We began with an 80-residue helical minibinder that had no reliably predicted way of sitting on its target, an N-acetyltransferase domain-containing protein from Bacillota.

The target's sequence: MVDPKKMKLEIIQASTLDLLRINIALTKYDHYNKAIQSPQSLGKDTGEHFVYIDTVDQKSLGYLKLMKTNLTGTCWLQSFLILPDYIGQGFGRQFFYDFCRDYIQARHYNRIYLTCHLDNTPAILFWSSLGFHKYNDIENVMPVYEKAAYDLYYLDL

The starting design: MLTEKEKEENRELFENFIDVLMKAVDKLEEKGIKNISEEAFEIFKEALKFLKENYEKTNDKDEVKAYIERLEKLIKILEQ

The two are predicted to dock like this:
Amino acid sequence: MVDPKKMKLEIIQASTLDLLRINIALTKYDHYNKAIQSPQSLGKDTGEHFVYIDTVDQKSLGYLKLMKTNLTGTCWLQSFLILPDYIGQGFGRQFFYDFCRDYIQARHYNRIYLTCHLDNTPAILFWSSLGFHKYNDIENVMPVYEKAAYDLYYLDL
Amino acid sequence: MLTEKEKEENRELFENFIDVLMKAVDKLEEKGIKNISEEAFEIFKEALKFLKENYEKTNDKDEVKAYIERLEKLIKILEQ
Repeated sequence: MVDPKKMKLEIIQASTLDLLRINIALTKYDHYNKAIQSPQSLGKDTGEHFVYIDTVDQKSLGYLKLMKTNLTGTCWLQSFLILPDYIGQGFGRQFFYDFCRDYIQARHYNRIYLTCHLDNTPAILFWSSLGFHKYNDIENVMPVYEKAAYDLYYLDL
Repeated sequence: MLTEKEKEENRELFENFIDVLMKAVDKLEEKGIKNISEEAFEIFKEALKFLKENYEKTNDKDEVKAYIERLEKLIKILEQ
């Protein structure tokens, strides 16, 4: 990384072309499991899609998908990722922090839910470092279980 | 070496890519293909290359072949 301090990072709603760029970048790697949650629904009309973009060079660094839940004041962070070229440089934490400041606070959400695969230790550590806790009572929050492959996590805001 | 889980995840990503790509092609055709930006044209060319390289990863090979042919025809028109 030559000069990351010259970047101007912003979150914008993803265009169709932004989503296409993200998909192409993700598939250039043989095995990319840095997606924090399931990658399905990229580009589907079932939520809000955002990209983390450097406005200086117009390069996308990351992507997230936000869903509403059936619980007032809560939201579902269905997808969250940093592109491989930017992993390990603190951009994931910065992206999440900027998203909370720019969107979560403005929308008055008081809790974020997400799921994380049991085998995805890097993601579990990442979310734990941001203050997420494992939710021990998964019933009635989300129908997101199949053979205990995932745990539900939450962050109170 | 990819695990079976990783193979399935890659297949899901490829299928999502196709869905987004076809929506983008549909929108371009609605607006008139000559209105394409240079940036979008380069992305469609990259997308075609990617489809051809990853054709074998899908269970719906005949469908993907049809998408490749549709995109090839579109790009050929635009290169004129």

Each mutant carried one or more swaps in the binder and was compared with the parent, the best design up to that point. All the structures and outcomes here were computed from models of the interface, and none was measured.

## N16Q

Our first swap, N16Q in helix 1, was predicted to be neutral. Glutamine kept the amide and added one carbon of reach, but neither version could be placed on the target with confidence, so there were no contacts to compare. We kept the starting design.

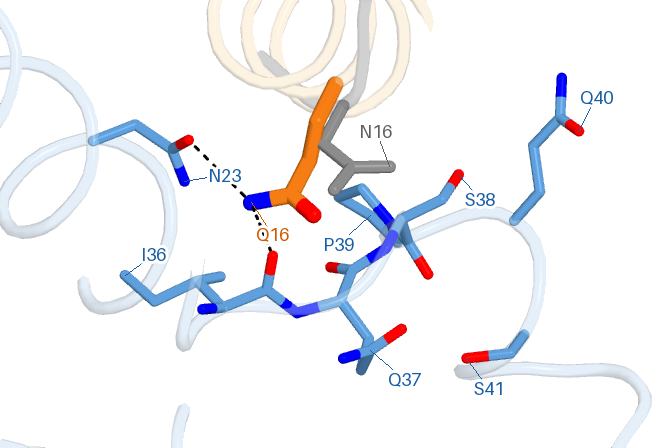
N16Q near target N23, S38, P39 and Q40, with the old side chain in gray, the new one in orange and target residues in blue. The close-ups each come from a single predicted structure, whose polar contacts are dashed; the text goes by what most predictions agree on, which may be fewer bonds.

## K23M/K27E

The helix 1 pair K23M/K27E gave a predicted gain and became the parent. The binder now had a defined placement: E27 hydrogen-bonded to target T16 and rested against it, while M23 only grazed target T16 and G43. The hydrogen bond offered a plausible anchor, though this mutant could not separate the two swaps.

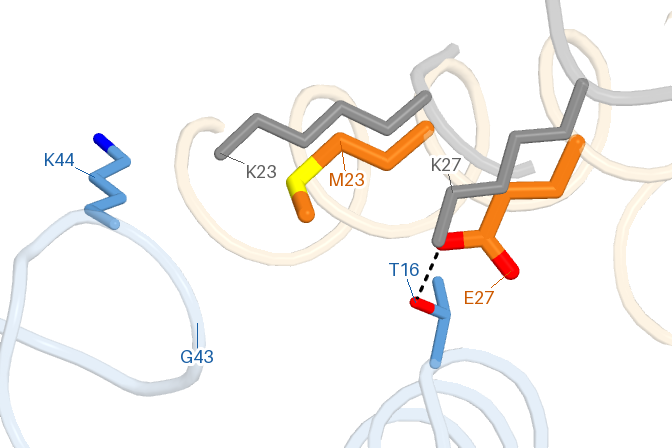
K23M/K27E with target T16, G43 and K44.

## A47T

In helix 2, A47T was predicted to be strongly deleterious. The alanine had just brushed target I24, and with threonine the binder no longer docked convincingly. A branched, polar side chain may have been too much for a tight space.

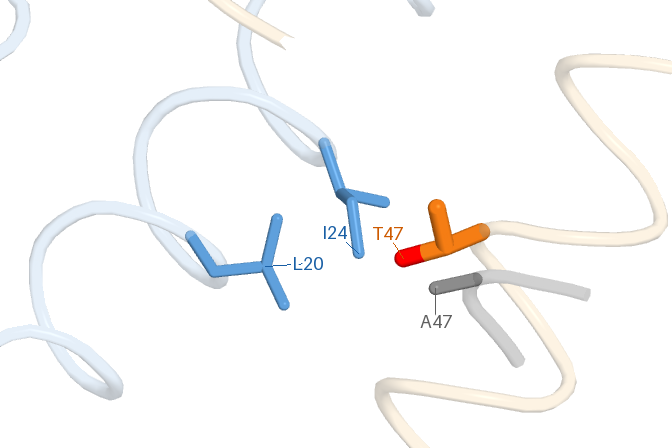
A47T beside target L20 and I24.

## F17I/V20Q

F17I/V20Q, in helix 1, was expected to be a weaker binder. F17 had covered target L20, N23 and I24, and isoleucine lost L20. Q20 kept valine's contact with target L20, gave up L19, and hydrogen-bonded to N23 and the I36 backbone. Elsewhere, binder N16 and E27 lost their hydrogen bonds to target N23 and T16. The new contacts apparently did not repay these losses.

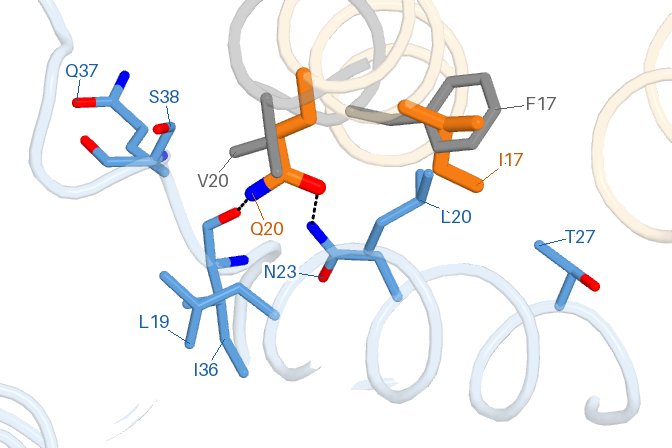
F17I/V20Q among target L19, L20, N23 and I36.

## M23H/A47F

With a swap in each of the first two helices, M23H/A47F brought a large predicted loss. Both original residues had made only glancing contact, M23 with target T16 and G43, and A47 with target I24. The mutant had no dependable placement. Crowding at 47 would fit the threonine result, but the histidine may also have contributed.

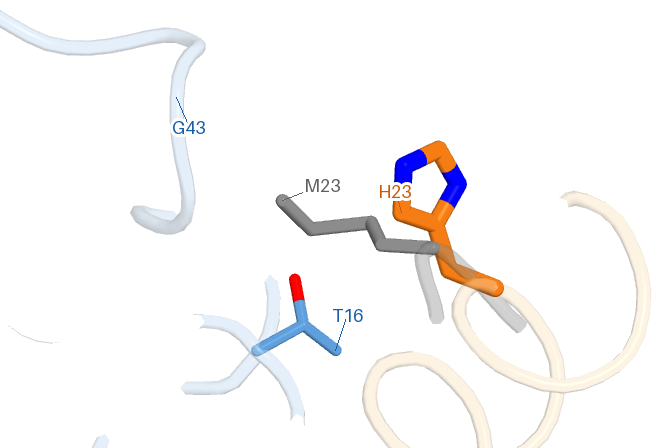
M23H near target T16 and G43.

## F50Y

F50Y, in helix 2, was predicted to be neutral and was set aside. Either ring lay against target T27, and tyrosine's extra hydroxyl found no new partner.

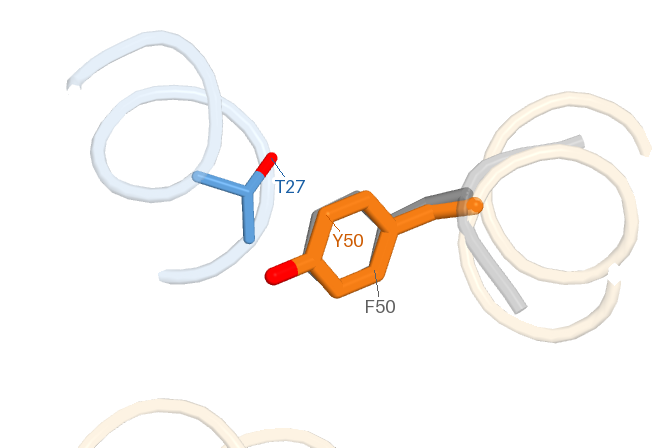
F50Y beside target T27.

## I43L

The helix 2 swap I43L was expected to help, and we carried it forward. Isoleucine had touched target L17, L20 and R21, whereas leucine settled against I24. Binder F17 also traded target L20 for T27. These two side chains differ only in branching, so the benefit probably came from a better fit of shapes, even though position 43 touched fewer residues.

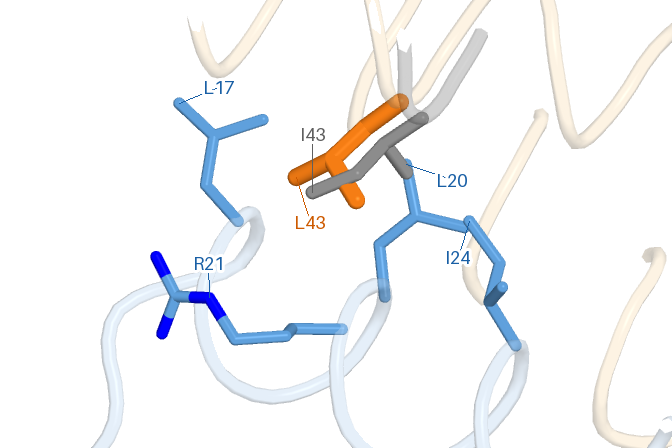
I43L among target L17, L20, R21 and I24.

## F50Y with L43 present

On this new parent, F50Y again made no real predicted difference. The ring still met target T27 with or without the hydroxyl, and phenylalanine stayed.

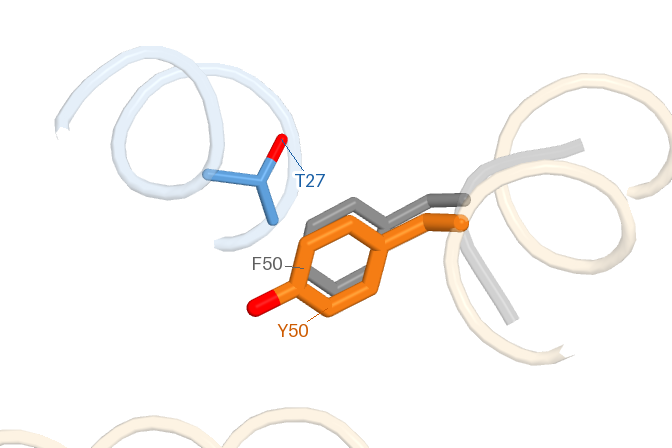
F50Y with target T27.

## L13F

Back in helix 1, L13F was predicted to be beneficial and joined the parent. Leucine had leaned on target P39, in a loop. Phenylalanine instead reached target N23, L26, T27 and Y32, while binder D19 lost its salt bridge to target K44. Laying a broad ring against the target's helix seemed to outweigh the lost charge pair.

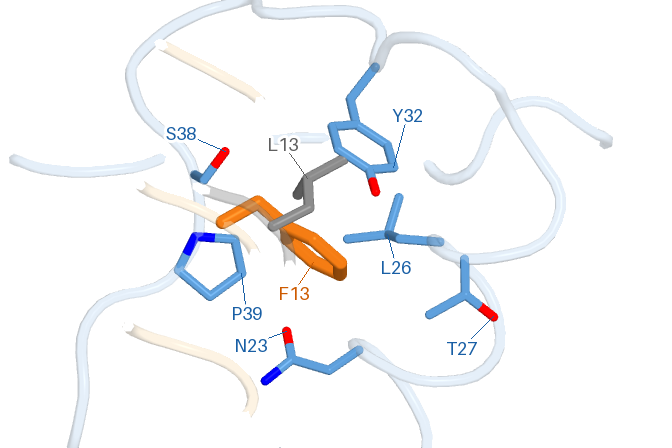
L13F with target N23, L26, T27, Y32 and P39.

## F17H/A40G

F17H/A40G was expected to be a much weaker binder. F17 had rested on target N23, I24 and T27, and A40, in helix 2, on target L17, but the mutant could not be positioned reliably. Histidine is smaller and more polar than phenylalanine, while glycine removes a methyl group and tends to loosen helices. Either swap, or both, could have been responsible.

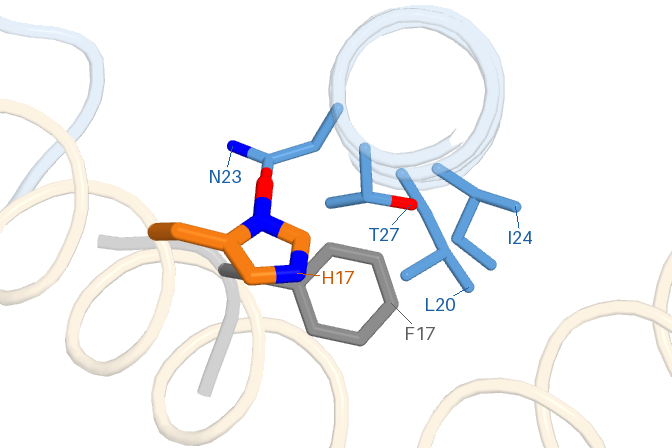
F17H among target L20, N23, I24 and T27.

## E9I/D19N

Removing two negative charges from helix 1 with E9I/D19N was predicted to be neutral. Position 9 lost its hydrogen bond to target H31 but stayed against K34, and position 19 let go of target S41. New salt bridges, from binder K5 to target D119 and binder E46 to target K28, may have compensated. Neither swap was kept.

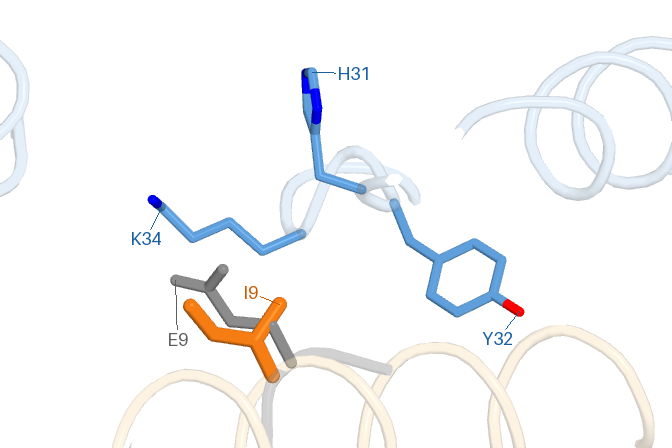
E9I near target H31, Y32 and K34.

## A47V

A47V was expected to hurt badly. Where alanine had skimmed target I24, valine pressed on L20. Its neighbours rearranged too: binder F17 and L43 picked up target L20 but lost T27 and I24, respectively. Since both valine and threonine fared poorly, bulk or branching seemed a likelier problem here than polarity.

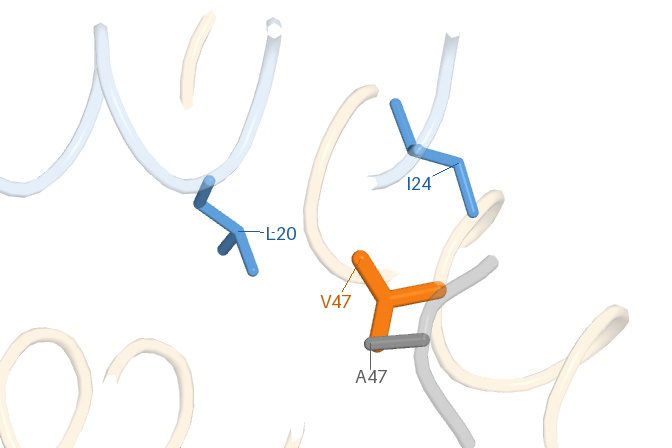
A47V beside target L20 and I24.

## F44Y

F44Y, in helix 2, gave neither a predicted gain nor a loss, so the parent stood. Both rings lay on target L20, suggesting that the hydroxyl was tolerated but had little to add.

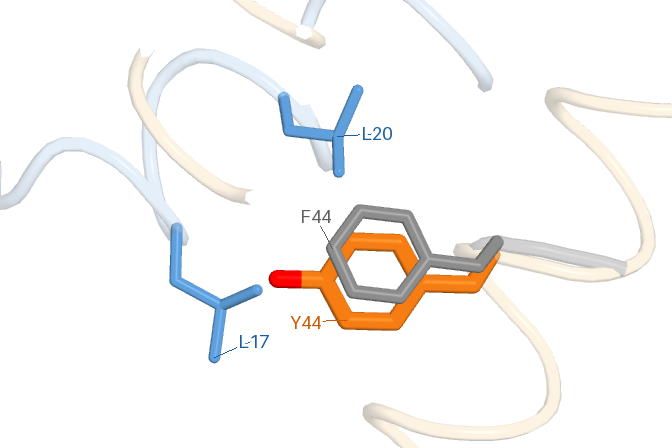
F44Y with target L17 and L20.

## M23K

M23K, which restored the original lysine, was expected to be a stronger binder and became the parent. Methionine had by now been touching target L42, whereas lysine lay along T16 and S41. Binder V20 also reached target S41, and binder K5 gained a hydrogen bond to target H117 and a salt bridge to D119, although binder F13 lost target Y32.

K23 formed no salt bridge to the target itself, so the benefit may have come from this wider adjustment. In hindsight, K27E looked like the useful half of the earlier pair, though the background had changed since then.

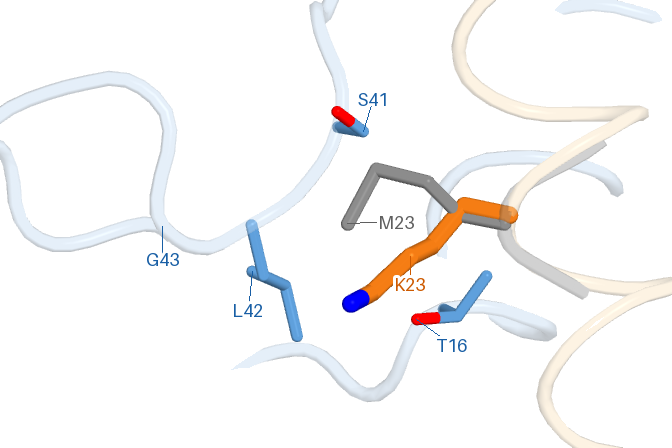
M23K among target T16, S41, L42 and G43.

## A40D

A40D was predicted to be deleterious. Aspartate kept alanine's contact with target L17 and added a salt bridge to R21, but binder E39 lost its own bridge to that arginine. The binder shifted, losing the hydrogen bond from K5 to target H117 and the contact from V20 to target S41. The swap apparently just exchanged one charge pair for another while disturbing the fit.

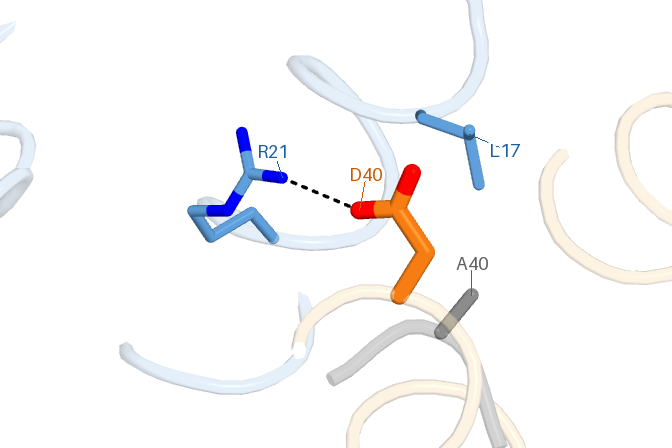
A40D beside target L17 and R21.

## N16L

N16L produced a predicted loss. Asparagine had nestled against a target loop, hydrogen-bonding to Q40 and to S38, including its backbone. Leucine is similar in size, but its side chain cannot make those bonds, and it only brushed target N23, I36, S38 and P39. This loop appeared to need a polar partner. The neutral N16Q had preserved the amide, though in a design with no settled placement.

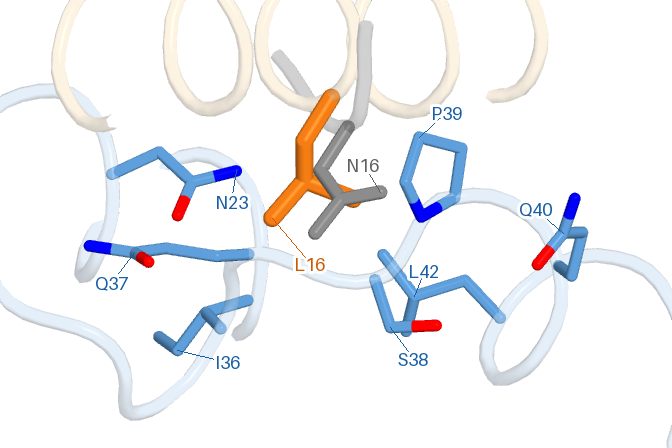
N16L with target N23, I36, S38, P39 and Q40.

## F50A

F50A was expected to hurt. Alanine still touched target T27, as the ring had, but the binder moved. It gained contacts with target H31 while losing the K5 salt bridge to target D119 and the links from D19 and V20 to target S41. Given that tyrosine was tolerated twice, a large ring here probably helped set the binder's orientation.

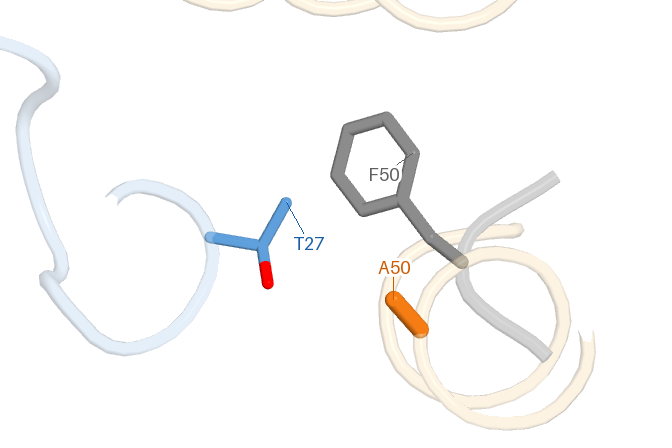
F50A beside target T27.

## L43P

L43P was expected to be a weaker binder. Leucine in this parent touched target R21 and I24, while proline touched L17, L20 and R21. Binder E39 lost its salt bridge to target R21, and binder A40 came away from target L17. Proline lacks the backbone hydrogen that a helix relies on and may have distorted this turn. Like isoleucine, it also missed target I24.

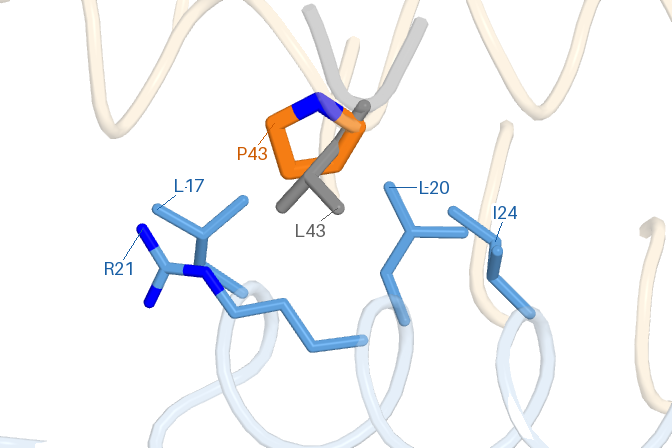
L43P among target L17, L20, R21 and I24.

## What the predictions favored

The best design overall was the parent that emerged from M23K. It differed from the start only by L13F/K27E/I43L, yet it had a confidently modelled interface and was expected to be a much stronger binder.

Its sequence: MLTEKEKEENREFFENFIDVLMKAVDELEEKGIKNISEEAFELFKEALKFLKENYEKTNDKDEVKAYIERLEKLIKILEQ

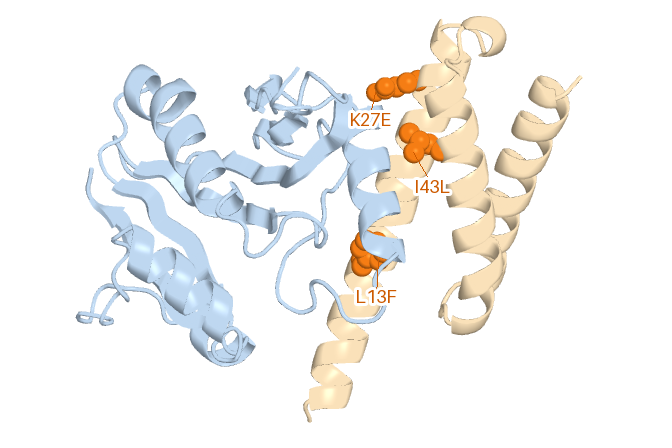
The whole final complex, with the target in pale blue, the binder in pale orange and the side chains that differ from the start as orange spheres.

At the centre, the predictions favored a well-fitted hydrophobic face against the target's helical stretch from L17 to T27. Binder F13 and F17 supplied rings around target N23 and T27, and V20, L21 and F44 gathered on target L20. Leucine at binder position 43 reached target I24. Positions 44 and 50 accepted phenylalanine or tyrosine, while 40 and 47 did best as alanine.

Around that core, they favored polar side chains. Binder N16 offered an amide to target S38 and Q40, and K23 lay along target T16 and S41. Binder E27 hydrogen-bonded to target T16, E39 paired with target R21, and K5 reached target H117 and D119. Binder D19 met target S41 and K44, although an earlier parent had tolerated replacing it together with E9.

The changes to avoid, by these predictions, were a larger residue at 47, aspartate at 40, proline at 43, leucine in place of the amide at 16, and loss of the ring at 50. Replacing F17 or V20 also looked risky, though both were tested only in double mutants. New hydrogen bonds and salt bridges were not enough on their own: the predictions favored side chains that fitted the target's helix while leaving the binder well seated against the neighbouring loop.